The target was a RidA family protein from Streptomyces.

Target sequence: MPLDAHGKLVGEGDAVRQARQVVANLEEQLRAVGSGLAHVVATDVYVVSTDPAALSAVWDVVESSGLSTGPHSSTLLGVACLGYTGQLVEITATAVVPEPS

Starting nanobody, numbered sequentially like the target: QVQLVESGGGLVQPGGSLRLSCAASGFILSKYSNYWVRQAPGKGPEWLSHMGSRTGSTKYTDSVKGRFTISRDNAKNTLYLQMNSLKPDDTAVYYCVAYNFFSRSPLYWGQGTQVTVSS

Structure prediction before any mutation:
Amino acid sequence: MPLDAHGKLVGEGDAVRQARQVVANLEEQLRAVGSGLAHVVATDVYVVSTDPAALSAVWDVVESSGLSTGPHSSTLLGVACLGYTGQLVEITATAVVPEPS
Amino acid sequence: QVQLVESGGGLVQPGGSLRLSCAASGFILSKYSNYWVRQAPGKGPEWLSHMGSRTGSTKYTDSVKGRFTISRDNAKNTLYLQMNSLKPDDTAVYYCVAYNFFSRSPLYWGQGTQVTVSS
């Protein structure tokens, strides 16, 4: 979800800005369970668009993030809408939670 | 014929520097995500650095951040890894890897180049 800490949509009308917020939120959520972006083994990237150029621009955000230090399985899709008003981007992730030492 | 060839490895003292090269042929390197990976004896592969396929954005694993720099010369179709402040723990075979997410390419690997850091 491209929401800030107060539940407000970040980057209305701006899929790239929303993508940056979603990655930041994902990192925070992973840290809360003892994981991190480097432990992600699969992602699904959803963009509200029919234009492949818009999808590529969102993917550039993923490639510039900690999700991309090494390769992992990813899906990048254009969709008709997402479930939150004004939401243009969603990223879901599957991660390994490392055992505590 | 898709090929990646690493060079520039060798023996270096702790604190020294090396620059690795990875020459690509049979494809345009900048259309791929490019990685440096190392494998030390008896250990699994460690993904060190990434250069993104479209923007050339760079990422590094924590163990090399600030010491290693990935770069690419598109005119020469060549990827580089500048390695500074080398430590004995950096001793490994270093590989370059290319992957195109949009075409779902296989992972293309070079043969590797040995880097040895010792007194």
């Amino acid at each position: 979800m491209p929401l800030d800490a107060h539940g407000k949509l970040v980057g209305e009308g701006d899929a790239v800005r929303q993508a940056r917020q979603v990655v930041a939120n994902l990192e925070e959520q992973l840290r809360a369970v003892g994981s991190g972006l480097a432990h992600v083994v699969a992602t699904d990237v959803y963009v509200v668009s029919t234009d492949p150029a818009a999808l590529s621009a969102v993917w550039d955000v993923v490639e510039s993030s900690g999700l991309s230090t090494g390769p992992h399985s990813s899906t990048l899709l254009g969709v008709a809408c997402l479930g939150y008003t004004g939401q243009l981007v969603e990223i879901t992730a599957t991660a390994v939670v490392p055992e505590p030492s | 014929q898709v090929q990646l060839v690493e060079s520039g490895g060798g023996l270096v003292q702790p604190g020294g520097s090396l620059r690795l090269s990875c020459a690509a042929s049979g494809f345009i390197l900048s259309k791929y995500s490019n990685y440096w990976v190392r494998q030390a004896p008896g250990k699994g592969p460690e993904w060190l650095s990434h250069m993104g396929s479209r923007t050339g954005s760079t990422k590094y694993t924590d163990s090399v951040k600030g010491r290693f720099t990935i770069s690419r010369d598109n005119a020469k179709n060549t990827l580089y890894l500048q390695m500074n402040s080398l430590k004995p723990d950096d001793t490994a075979v270093y590989y370059c890897v290319a992957y195109n997410f949009f075409s779902r390419s296989p992972l293309y690997w070079g043969q590797g180049t040995q880097v040895t850091v010792s007194s």

All structures and outcomes here are model predictions, and experiments might show different effects on binding.

In the first trial, Y35L/G52Y was predicted to render the binder far less potent than the baseline, the starting design. The binder's Tyr35, in CDR1, had rested on the target's Thr69, Gly70 and Pro71, while its Gly52, in CDR2, grazed Glu63. The variant could not be placed reliably. Leucine may have covered that loop poorly, or tyrosine may have crowded position 52.

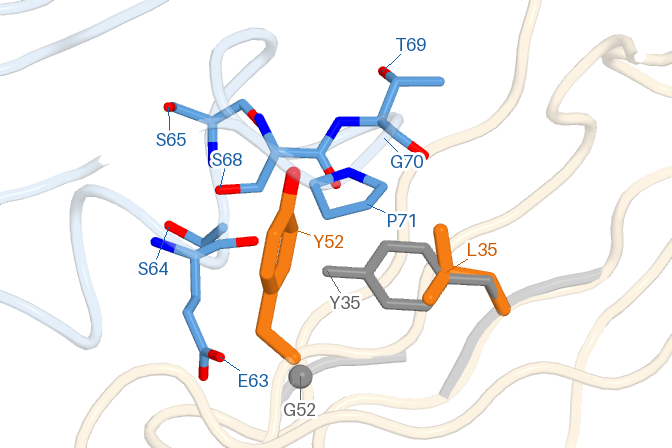
Y35L/G52Y overlaid on the earlier pose near target Glu63 and Thr69 to Pro71, with old side chains gray, new ones orange and target residues blue. The close-ups each come from a single predicted structure, whose polar contacts are dashed; some don't hold up in repeat predictions, and the text doesn't count them.

Carrying S57E/F101I, the binder formed a far weaker modelled interaction than the baseline. Ser57 had touched the target's Ser64, and Phe101, in CDR3, had lain against its Trp59, Ser74 and Leu76. No dependable pose emerged. Losing the ring and adding negative charge near an acidic helix were both plausible causes.

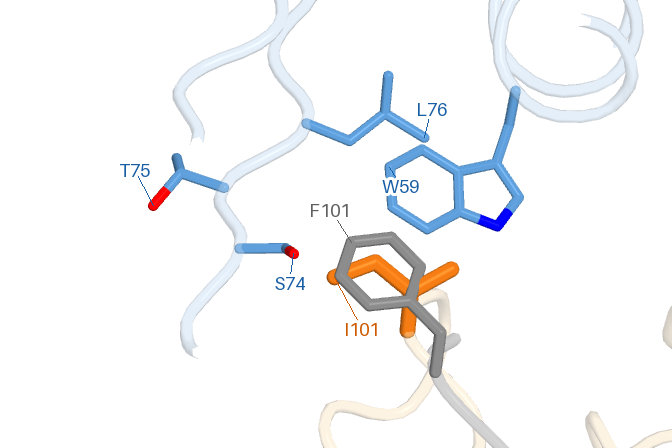
F101I beside target Trp59, Ser74 and Leu76.

For Y35L/F102D/R104Q, predicted affinity fell far below the baseline, and the binding mode was unresolved. Besides shrinking Tyr35, this removed Arg104, which had hydrogen-bonded to the target's Ser74 backbone, and Phe102, which had met its Ser56, Trp59 and Leu76. Aspartate probably suited that largely hydrophobic patch poorly.

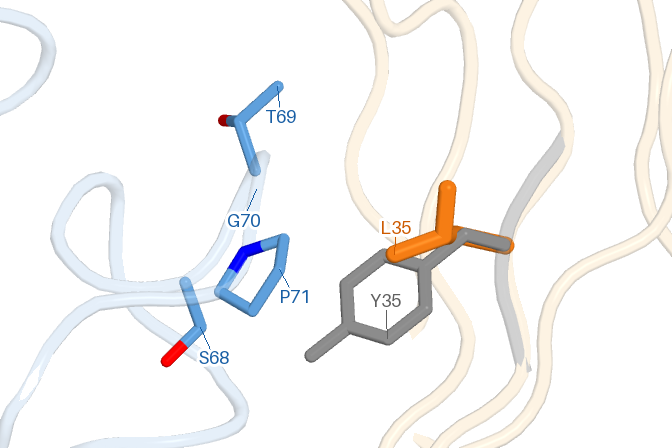
Y35L overlaid on the earlier pose near target Ser68 to Pro71.

S33N/R104L greatly weakened predicted binding. The binder's Ser33 and Arg104 had hydrogen-bonded to the target's Glu63 and Ser74 backbone, respectively. Without a trustworthy pose, it was unclear whether those bonds mattered or the new side chains simply fitted badly.

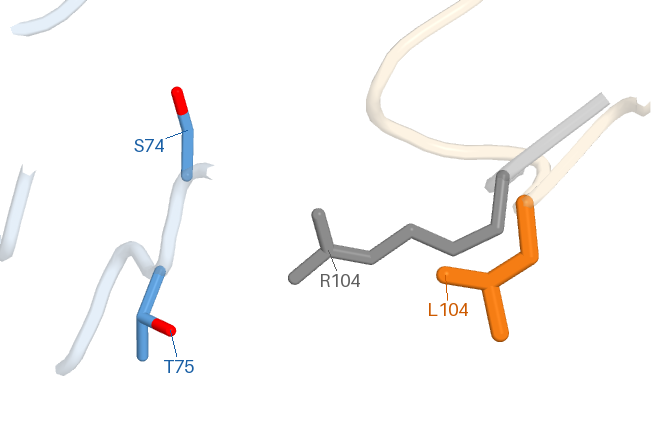
R104L beside target Ser74 and Thr75.

With Y35N/F102G, the binder was expected to bind far less well than the baseline, and its placement was uncertain. One ring was stripped from the target's Thr69 to Pro71 loop and another from its Trp59 and Leu76, probably leaving too little surface buried.

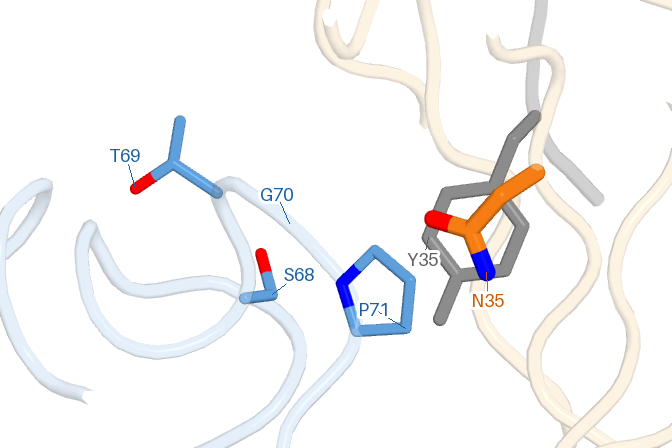
Y35N beside target Ser68 to Pro71.

For R54Y/K59Q, the computed binding verdict was unfavorable. In CDR2, Arg54 had touched the target's Ser56 and formed a salt bridge with Asp60, while Lys59 lay against Ser64 and Ser65. No reliable complex was found. Both positive charges were gone, which may have mattered opposite an acidic surface.

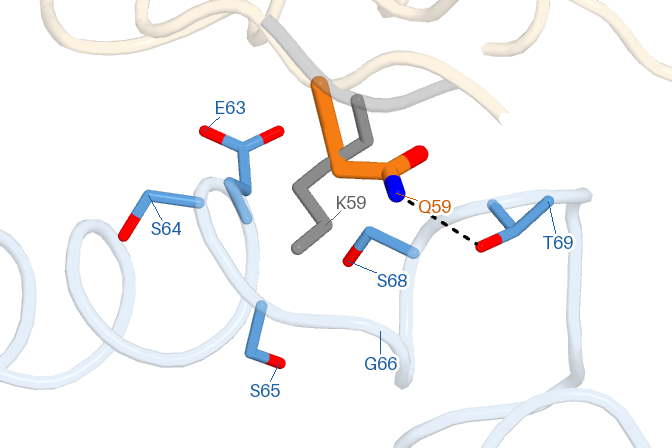
K59Q near target Ser64, Ser65 and Gly66.

S53N/S57K/F102L was predicted to make the binder much less potent, with no credible pose. Ser53 had held the target's Glu63 through backbone and side-chain hydrogen bonds. Asparagine may have upset that geometry, lysine may have been too long beside the target's Ser64, or leucine may have covered its Trp59 less well than a ring.

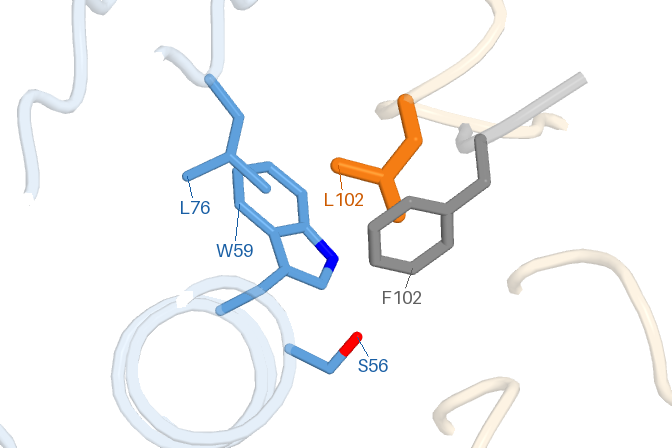
F102L beside target Ser56, Trp59 and Leu76.

Carrying F102G/R104G, the binder had a far weaker computed interaction and no clear orientation. CDR3 gave up the ring against the target's Trp59 and Leu76, along with the side chain reaching Ser74. The lost hydrophobic cover seemed the likelier cause, though the changes were not separated.

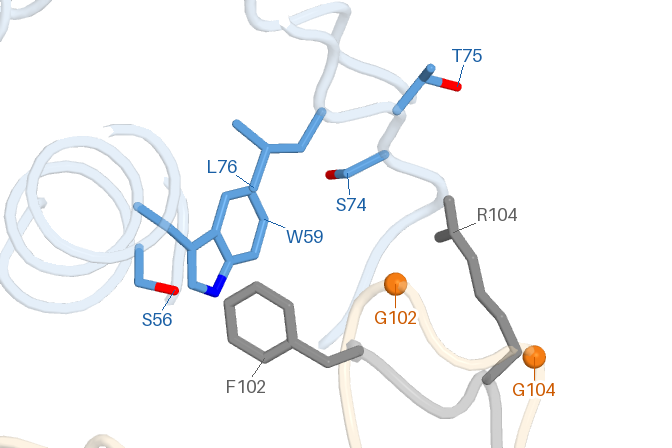
F102G/R104G overlaid on the earlier pose near target Trp59, Ser74 and Leu76.

G52A/K59R raised predicted affinity and became the baseline. Ala52 settled against the target's Glu63, which glycine had only brushed, suggesting room for a methyl group. Arg59 kept the positive charge and lay along Ser65 and Gly66 instead of Ser64 and Ser65. The binder's Tyr35 gained a hydrogen bond to the target's Ser68 backbone and Tyr99 reached Pro71, although His50 left Thr69 and Arg54 left Ser56. Neither change could be credited alone.

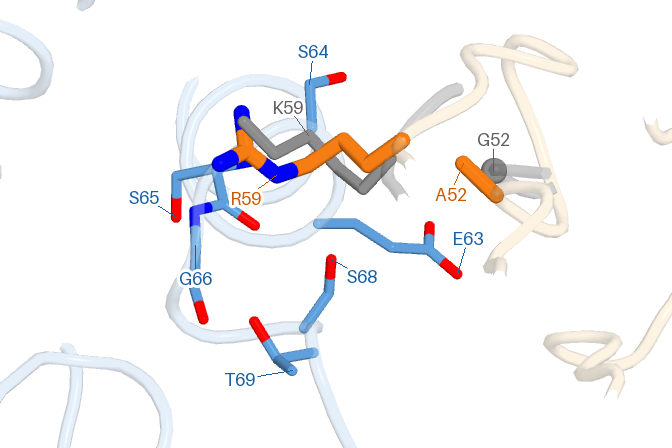
G52A/K59R beside target Glu63 to Gly66.

R54D/F101I/F102V sharply weakened modelled binding and left the pose undetermined. Aspartate replaced the salt-bridge partner of the target's Asp60 with a like charge. Smaller, branched side chains also replaced Phe101, by then against the target's Trp59, Pro71 and His72, and Phe102, against Trp59 and Leu76. Repulsion and poorer packing may both have contributed.

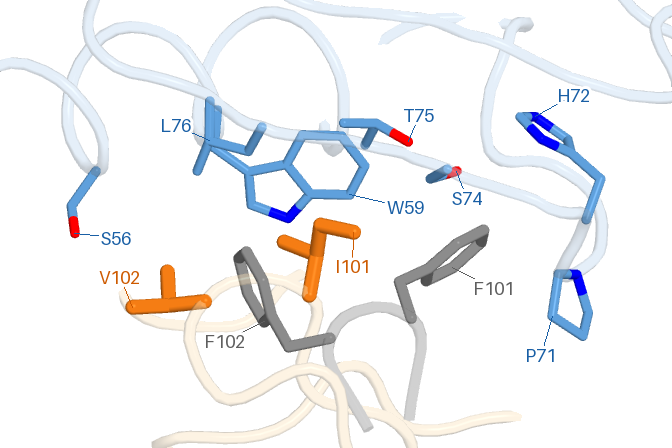
F101I/F102V near target Trp59, Pro71 and Leu76.

With S33G/Y99F, predicted binding stayed about level with the baseline, which was kept. Gly33 lost serine's hydrogen bond to the target's Glu63. In CDR3, Phe99 lost tyrosine's contact with Pro71 and its bond to the His72 backbone, while Phe101 shifted back onto Ser74 and Leu76. Neither hydroxyl appeared essential.

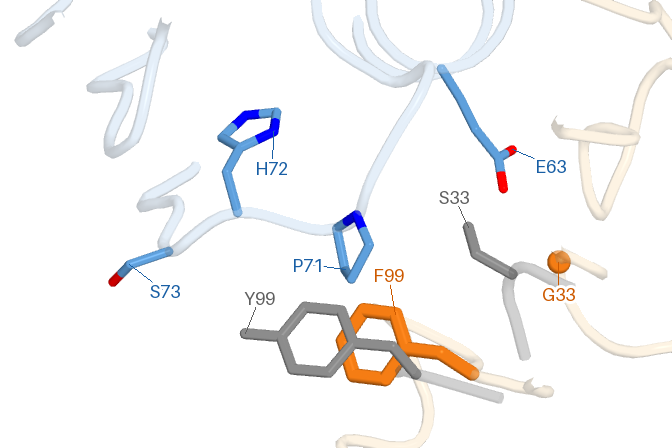
S33G/Y99F near target Glu63, Pro71 and His72.

For S33Y/R59L, the predicted verdict was strongly unfavorable, and no convincing complex formed. Tyrosine may have been too large beside the target's Glu63, and leucine lacked arginine's reach and polarity along Ser65 and Gly66.

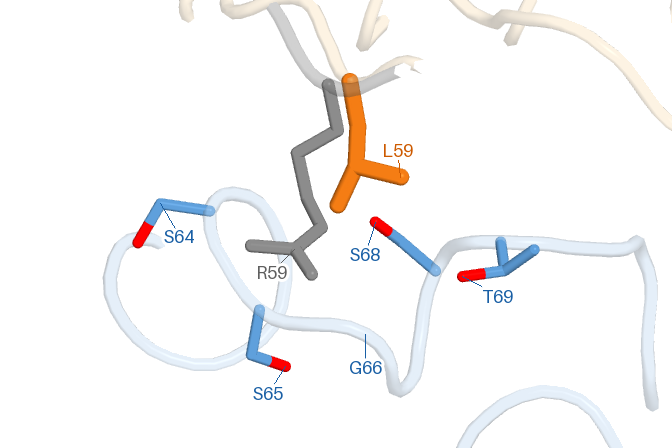
R59L beside target Ser65 and Gly66.

Y35W/S57T was predicted to render the binder more potent and was carried forward. Trp35 stayed on the target's Gly70 and Pro71 and hydrogen-bonded to the backbone of both Ser68 and Thr69, where tyrosine had bonded only to Ser68. A broad ring with a hydrogen-bond donor seemed well suited to this exposed backbone. Thr57 firmed up a marginal contact with Ser64. The binder's framework Trp47 also reached Thr69, while His50 and Tyr99 each lost a hydrogen bond.

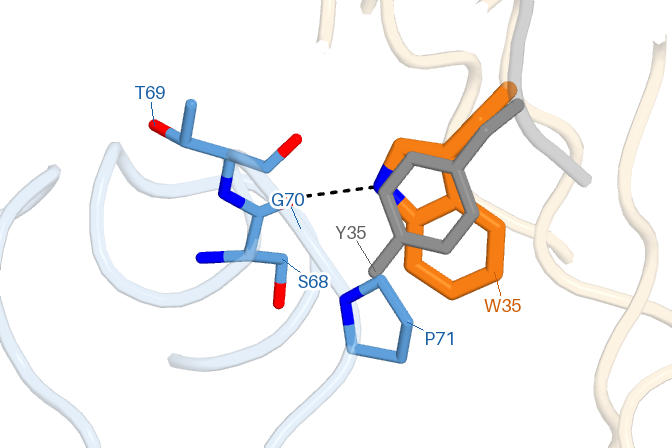
Y35W beside target Ser68 to Pro71.

Carrying S53T/R54K/T55Y, the binder formed a weaker modelled interaction than the baseline. Thr53 preserved the bonds to the target's Glu63, and Lys54 the salt bridge to Asp60. Tyr55 still touched Asp60 but lost threonine's hydrogen bond to Ser64, and the binder's Trp47 slipped off Thr69. Those losses might explain the decline, though no change was isolated.

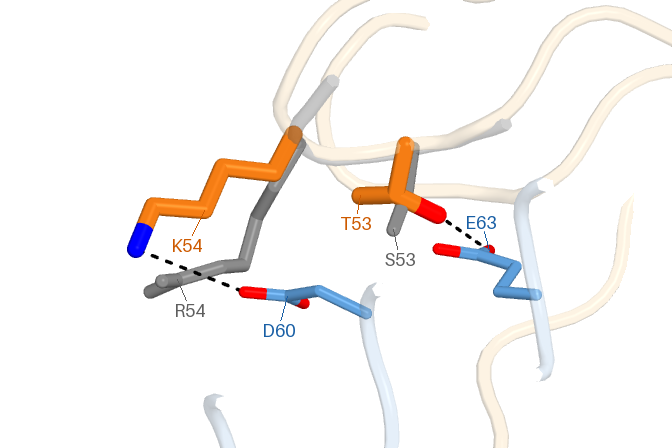
S53T/R54K beside target Asp60 and Glu63.

N100D/F102G lowered computed affinity greatly, leaving no reliable pose. The binder's Asn100 had made no lasting target contact, so suspicion fell mainly on the ring removed from the target's Ser56, Trp59 and Leu76.

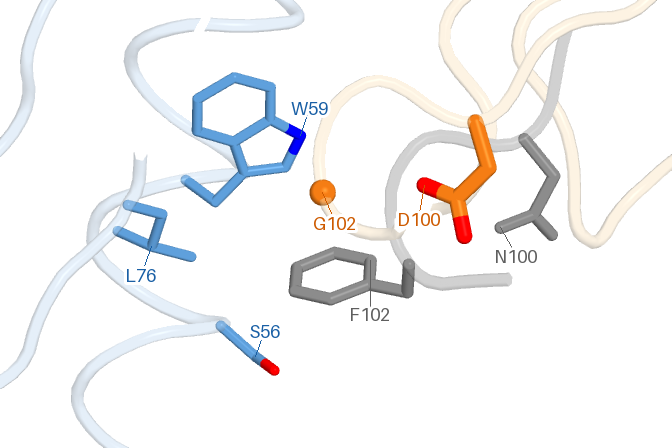
N100D/F102G near target Ser56, Trp59 and Leu76.

R54P/R104Y severely weakened predicted binding, and the complex was poorly defined. Proline could not form the salt bridge to the target's Asp60 and may have distorted CDR2. Tyrosine put a bulky ring where arginine had bonded to the target's Ser74 backbone.

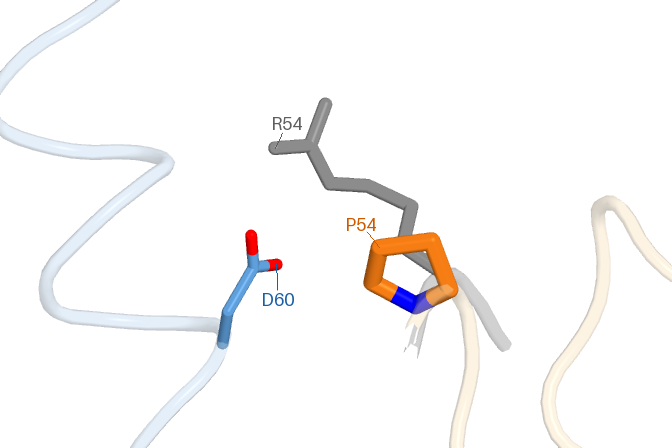
R54P beside target Asp60.

With S33P/R59G/L107I, expected binding fell far below the baseline, with no settled pose. Proline may have strained CDR1 near the target's Glu63, and glycine removed the side chain along Ser65 and Gly66. Isoleucine reshaped the CDR3 residue touching Pro71, to unknown effect.

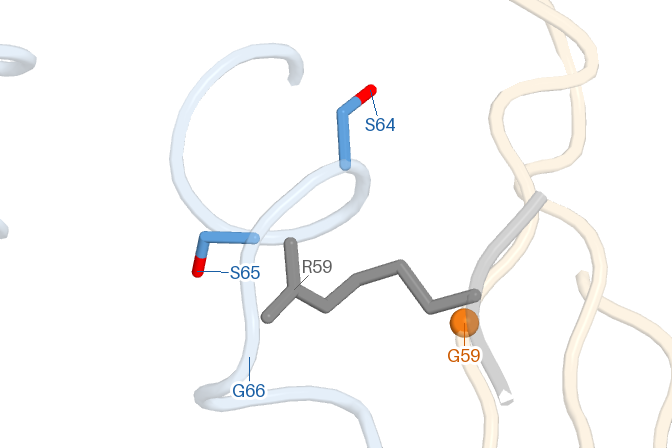
R59G beside target Ser64 to Gly66.

For S33L/N34M/R104G, the predicted verdict was favorable, and the variant became the baseline. Leu33 leaned on the target's Glu63 instead of hydrogen-bonding to it, while neither Met34 nor Gly104 held a lasting contact. The binder's His50 gained bonds to the target's Ser65 and Ser68 backbone and Ala52 reached Ser64, although Trp47 left Thr69 and His50 stopped packing on Glu63. The gain may have come from CDR2 seating better. Arg104 was dispensable here, which pointed to F102G as the main liability in F102G/R104G.

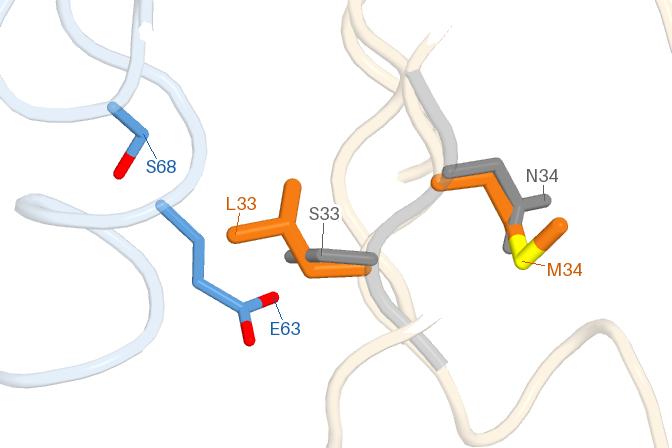
S33L/N34M near target Glu63 and Ser68.

That design was the best overall, with a confidently modelled interface and far better predicted binding than the start. It carried S33L/N34M/Y35W/G52A/S57T/K59R/R104G.

Final sequence: QVQLVESGGGLVQPGGSLRLSCAASGFILSKYLMWWVRQAPGKGPEWLSHMASRTGTTRYTDSVKGRFTISRDNAKNTLYLQMNSLKPDDTAVYYCVAYNFFSGSPLYWGQGTQVTVSS

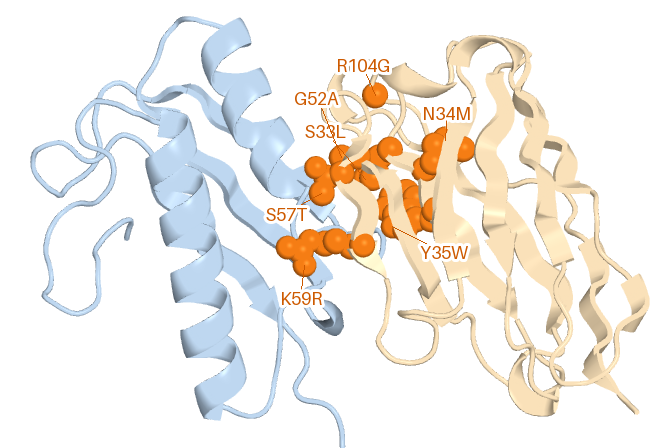
The final complex, with the target pale blue, the binder pale orange and side chains differing from the start as orange spheres.

Although changes always came in groups, the predictions favored a consistent pattern. The target's Trp59 and Leu76 were best covered by the binder's Phe101 and Phe102, and every variant replacing either fared far worse. The target's Ser68 to Pro71 loop suited a large aromatic hydrogen-bond donor at binder position 35, preferably tryptophan, supported by Trp47, His50 and Leu107.

Along the target's helix, the predictions favored Arg54 opposite Asp60, Ser53 bonding to Glu63, and compact Ala52, Thr55 and Thr57 around Ser64, with Arg59 reaching the adjoining Ser65 and Gly66. Binder position 33 accepted serine, glycine or leucine, and position 104 needed no side chain in the final design.

The predictions argued against shrinking the aromatic side chains at binder positions 35, 101 and 102, removing the positive charge at 54 or 59, and putting bulky or charged residues at 52, 55 or 57.